A tryptophan in a loop marks this site on Immunity protein 22 from Streptomycetaceae. Around it lie further aromatic side chains, a helical proline-threonine pair and a helix bearing glutamates.

Target sequence: MGASGWDYVTPYRGSIEATLEALHDEVFQEMYGDGEEYASRAELYEDEEFMGEEGTHSVLDVRWIVESAEPPQPTDYFTVRPLSEARLRHHFGTDRPTVRQYEDAMARAHEAMRTRNRLDADTSLLAEDRMRWTGVHVLLHTDGRPTHVGFFGSSGD

Starting minibinder, 86 residues: MSSINLNKEELDALVQLISFALAIGGRSKALEKLEIEGLDPDMQSVIEEVRAAKDQPENLEARLKAIRARYKAVYDRLVAEIEAAQ

Here is the predicted structure of the unmutated complex.
Amino acid sequence: MGASGWDYVTPYRGSIEATLEALHDEVFQEMYGDGEEYASRAELYEDEEFMGEEGTHSVLDVRWIVESAEPPQPTDYFTVRPLSEARLRHHFGTDRPTVRQYEDAMARAHEAMRTRNRLDADTSLLAEDRMRWTGVHVLLHTDGRPTHVGFFGSSGD
Amino acid sequence: MSSINLNKEELDALVQLISFALAIGGRSKALEKLEIEGLDPDMQSVIEEVRAAKDQPENLEARLKAIRARYKAVYDRLVAEIEAAQ
């Protein structure tokens, strides 16, 4: 029941890792920037009970970029994987998707989830989110050059 | 000394706890109080390294990455052993 899915499109910062770091800063400031609950991301992550039970229901619930595009195993909790070239071509018709192609696929995936309450891996981008507490990243292009990254995933209940 | 044979569900629960501890930088009270005597020796070593990682903050990220790589290999071996025993 706990639908804790999240997705973002954010400017590319020269590497996926740097992009995730910047996104983490932005999301932390949006959610906790008033300092009332946590003064820093480090303080948030030290709240073991909160992070272990609920998490933030945001990209803050994942930490590491991994290189393998294989579906995650239990050792991959809190990681973010790429899609393989084959999966990119399946969803977008290219291995260099644009922001618009990504946003259109995501909108279709959310609509399918609303009407079916089940995800179909052949037709839904969200079905690539194979395990709670993990995510997927997609490098997005404008005029053939990387300009953004899409991040999506899910957290616990 | 006794050894504990984990089934797949028990192994995955342990792995979730270890993965969470790695994600928060090795500062897990749940991992600290876990009884590890009797577990697979390589898994005990992984847990001990996670527990110790915060004590050397100057290379914490590199240590966590190295621990994760070894722990993934240990997990794969243990899964294979469980499957072979069925």

All structures here are generated by a model, and all effects on binding are predicted from them, not measured.

The binder's first helix lies across target W64, P74, T75, Y77 and F78. Its fourth helix forms salt bridges with target R63 and D76, while the start of its second hydrogen-bonds to target E48. Residues belong to the binder unless marked as the target's.

## Variant 1: Q16→I/Y71→L/D76→T

Q16 rests on target Y77 and Y71 on target T75, while binder D76 grazes target Q73. Together the substitutions give a predicted gain, and this becomes the working design. I16 keeps its partner, L71 only brushes target T75, and T76 has no lasting contact. S19 and K72 each lose a hydrogen bond. Isoleucine may suit the aromatic surface, but no single substitution can be credited.

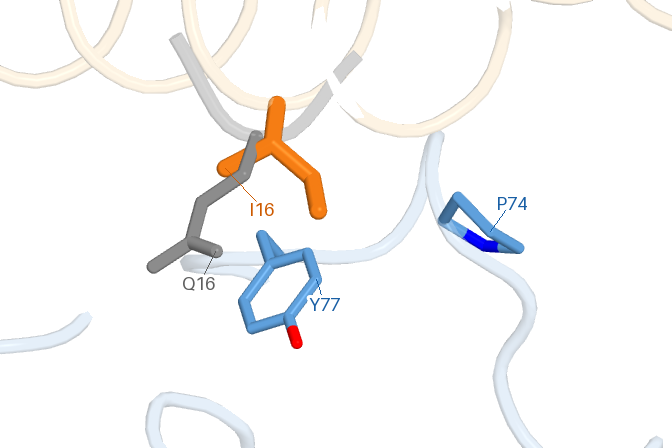
Q16→I beside target P74 and Y77, with the old side chain gray, the new one orange and target residues blue. Only one of the repeated predictions is pictured each time, with dashes for its possible hydrogen bonds; a bond that most other predictions lack is treated as absent in the text.

## Variant 2: S19→V/R27→M/S28→N

S19 touches target F78, R27 skims target E46 and E48, and S28 hydrogen-bonds to the latter. The variant scores level with the working design, which stays. V19 meets target T75 and Y77, and N28 loses the bond, so new packing may offset a polar loss.

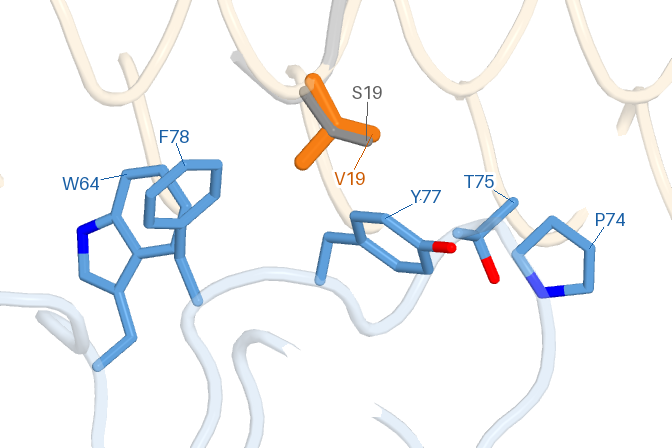
S19→V among target W64, P74, T75, Y77 and F78.

## Variant 3: V15→M/R27→N/R68→I

V15 sits against target P74 and T75, and R27 is peripheral. R68 lies on target W64, bonds to the target T75 backbone and pairs with target D76. The predicted loss is large. I68 retains only the tryptophan contact, and M15 only the threonine. Removing arginine's polar bonds is a plausible cause, though methionine may also fit poorly.

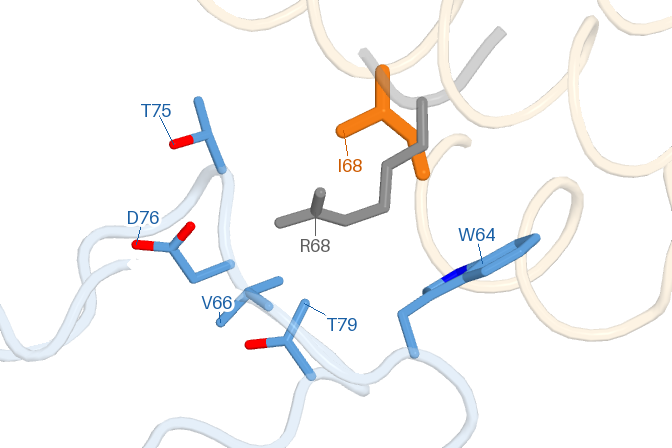
R68→I near target W64, T75 and D76.

## Variant 4: I24→L

I24 leans on target Y45 and E48. Leucine is predicted to be harmless but no improvement, and is not kept. It adds target M51 while F20 loses that contact, suggesting that the packing is merely redistributed.

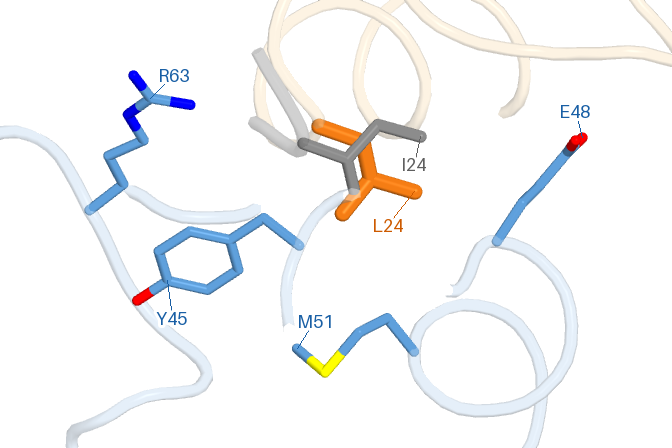
I24→L beside target Y45, E48 and M51.

## Variant 5: D12→L/I24→V/R27→Y

D12 touches target P74, I24 spans target Y45 and E48, and R27 brushes the target's glutamates. This combination is expected to hurt badly. L12 and Y27 keep similar contacts, but V24 no longer reaches target E48, and A30 loses its backbone bond to that residue. A loosened hold on this glutamate may contribute.

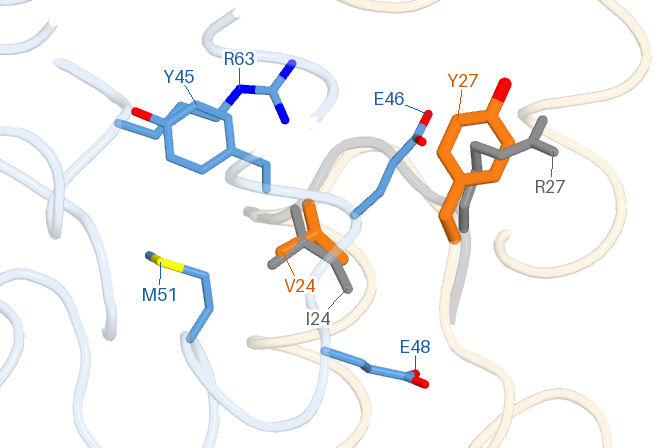
I24→V and R27→Y near target Y45, E46 and E48.

## Variant 6: F20→Y/I24→V/S28→E

F20 nestles among target E48, M51, G52 and F78. I24 touches target Y45 and E48, and S28 bonds to that glutamate. The variant scores below the working design. Y20 gains hydrogen bonds to the target backbone, but V24 leaves target Y45 and A30 loses its bond. E28 brings a negative charge close to target E48, making repulsion one likely cost.

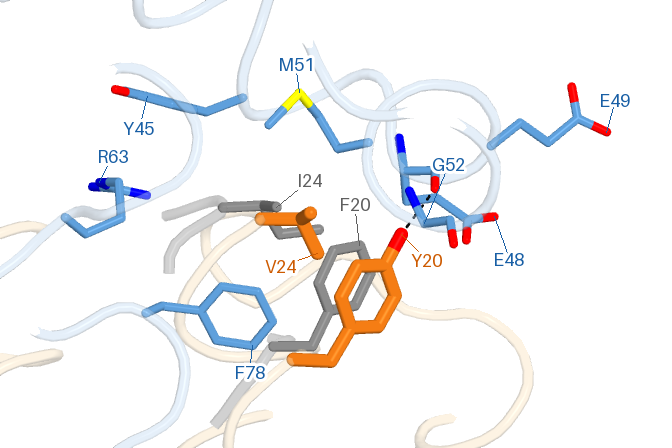
F20→Y and I24→V among target Y45, E48, M51, G52 and F78.

## Variant 7: A30→E

A30 hydrogen-bonds through its backbone to target E48. Little change is predicted, and alanine stays. E30 makes the same bond, presumably because a main-chain interaction depends little on the side chain.

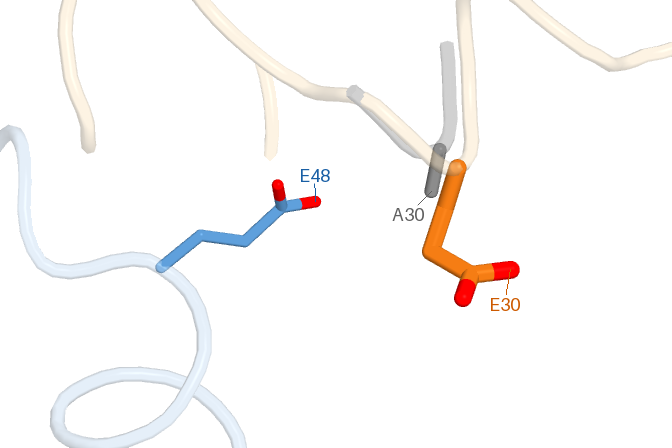
A30→E beside target E48.

## Variant 8: V15→K

V15 lies against target P74 and T75. With lysine, the design is far less likely to bind, by the model, and no reliable bound arrangement emerges. There are no contacts to interpret, but a long, charged side chain probably suits this close nonpolar fit badly.

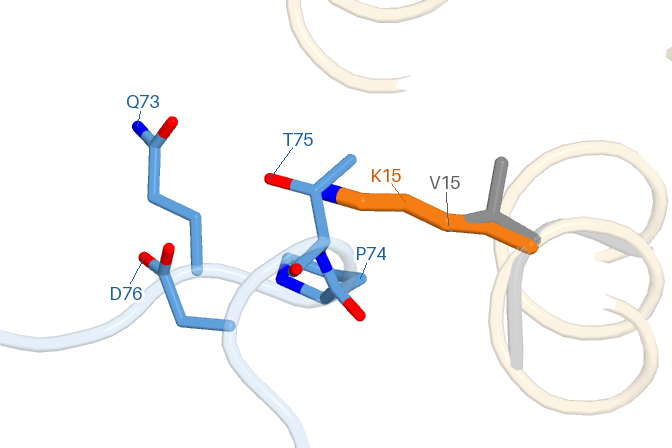
V15→K laid onto the earlier design's pose, near target Q73, P74, T75 and D76.

## Variant 9: I16→V

I16 rests on target Y77. Valine scores about the same and is not adopted. It reaches the same ring, so isoleucine's extra carbon appears dispensable.

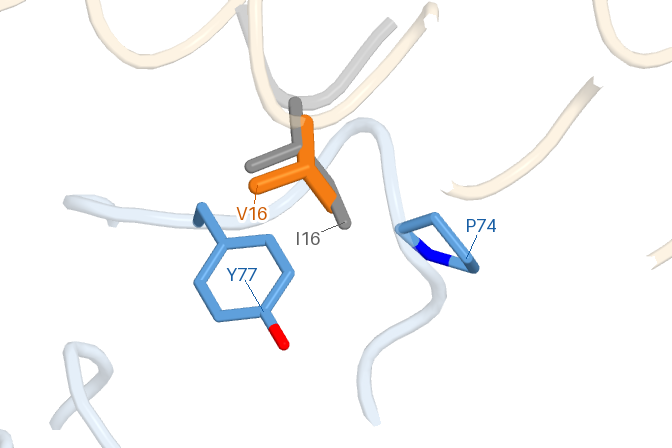
I16→V beside target P74 and Y77.

## Variant 10: L71→S

L71 makes only glancing contact with target T75. Serine is expected to help and enters the working design. S71 is just as marginal a contact; elsewhere, I16 gains target P74 and R68 loses its bond to the target T75 backbone. These shifts do not clearly explain the gain.

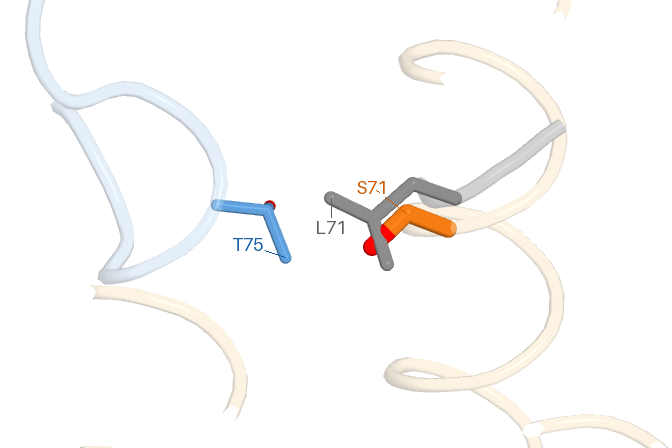
L71→S near target T75.

## Variant 11: F20→N/L22→T/R68→Q

F20 contacts target E48, M51, G52 and F78, and L22 touches target W64. R68 lies along target W64 and T79 and pairs with target D76. The set is predicted to be very harmful. N20 keeps only target F78; T22 and Q68 still meet the tryptophan, but the salt bridge is gone. Lost aromatic packing and lost charge pairing may both matter.

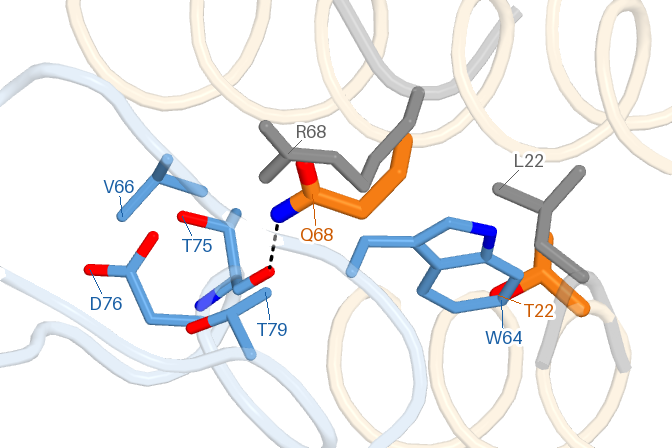
R68→Q and L22→T near target W64, T75, D76 and T79.

## Variant 12: R27→N

R27, in a loop, now only skims target E48. The substitution is predicted to be neutral, and arginine remains. N27 is equally detached, which suggests the position contributes little here.

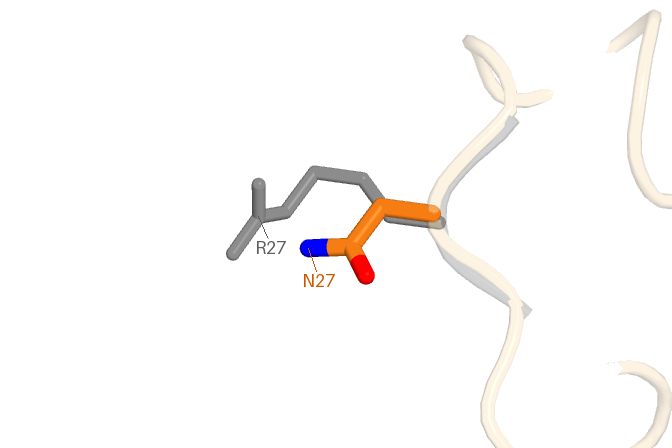
R27→N, with no target residue close enough to be drawn.

## Variant 13: A23→S/R27→K/R70→Q

A23 touches target W64 and F78, and its backbone bonds to target R63. R27 grazes target E48, and R70 has no stable partner on the target. Neither gain nor loss is predicted, so the working design stands. S23 loses the tryptophan contact while K27 forms a salt bridge with target E46, effects that may cancel.

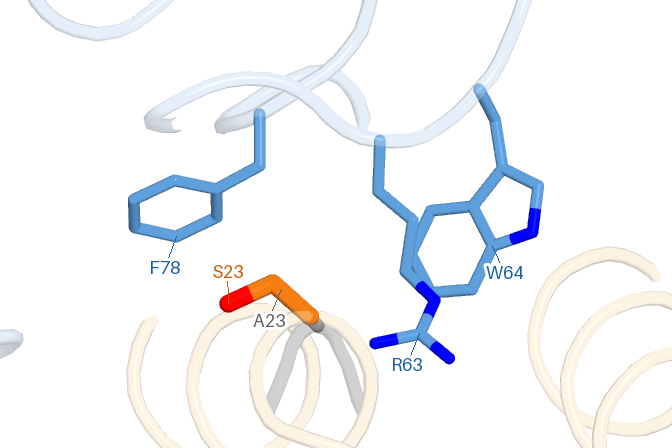
A23→S beside target R63, W64 and F78.

## Variant 14: A23→M/Y75→W

A23 offers just a methyl group to target W64 and F78, and Y75 covers target P74 and T75. The pair is predicted to be helpful and is carried forward. M23 extends to target Y45 and M51 as well, W75 adds target Q73, and R27 pairs with target E46. Fuller packing probably helps, though the two substitutions cannot be separated.

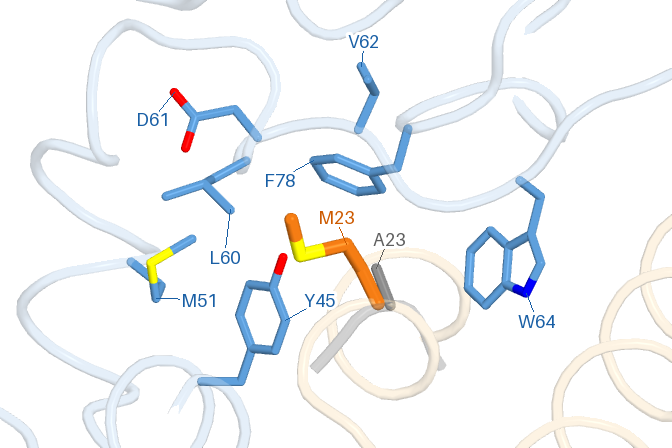
A23→M among target Y45, M51, W64 and F78.

## Variant 15: K29→R/E61→Q/S71→Q

The K29 backbone bonds to target E48, E61 pairs with target R63 and bonds to target W64, and S71 brushes target T75. The variant scores on a par with the working design and is set aside. R29 adds a salt bridge to target E48, Q61 holds target R63 by a hydrogen bond instead of a salt bridge, and Q71 stays peripheral. One charge pair may simply replace another.

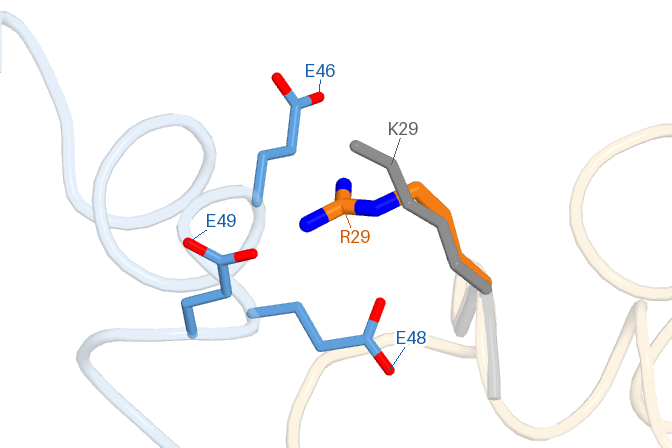
K29→R near target E46, E48 and E49.

## The resulting design

The best design is variant 14, which scores far above the start and has a confidently predicted interface. It carries Q16→I/A23→M/Y71→S/Y75→W/D76→T.

Final sequence: MSSINLNKEELDALVILISFALMIGGRSKALEKLEIEGLDPDMQSVIEEVRAAKDQPENLEARLKAIRARSKAVWTRLVAEIEAAQ

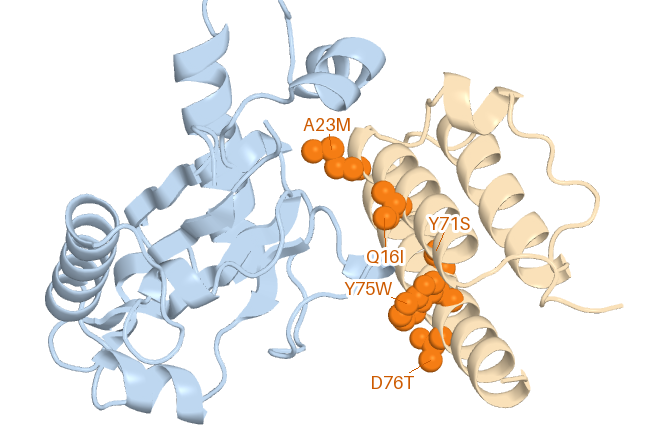
The final complex, target pale blue and binder pale orange, with side chains that differ from the start as orange spheres.

The predictions favor a largely nonpolar face on the first helix. This means a compact valine at 15 against target P74 and T75, isoleucine or valine at 16 on target Y77, and leucine at 22 on target W64. F20, M23 and isoleucine or leucine at 24 cover the patch formed by target Y45, M51 and F78. On the fourth helix, a large aromatic at 75 covers the target's proline, and serine is preferred to leucine at 71.

Around this core, the favored designs match the target's polar groups: R68 and K72 with target D76, E61 with target R63, and S28 and the backbone of 29 and 30 with target E48. Positions 27 and 30 tolerate the single substitutions tried. The clearest thing to avoid is lysine at 15. Evidence from combined substitutions also argues against a small polar residue at 20, valine at 24, an acid at 28 and loss of the arginine at 68.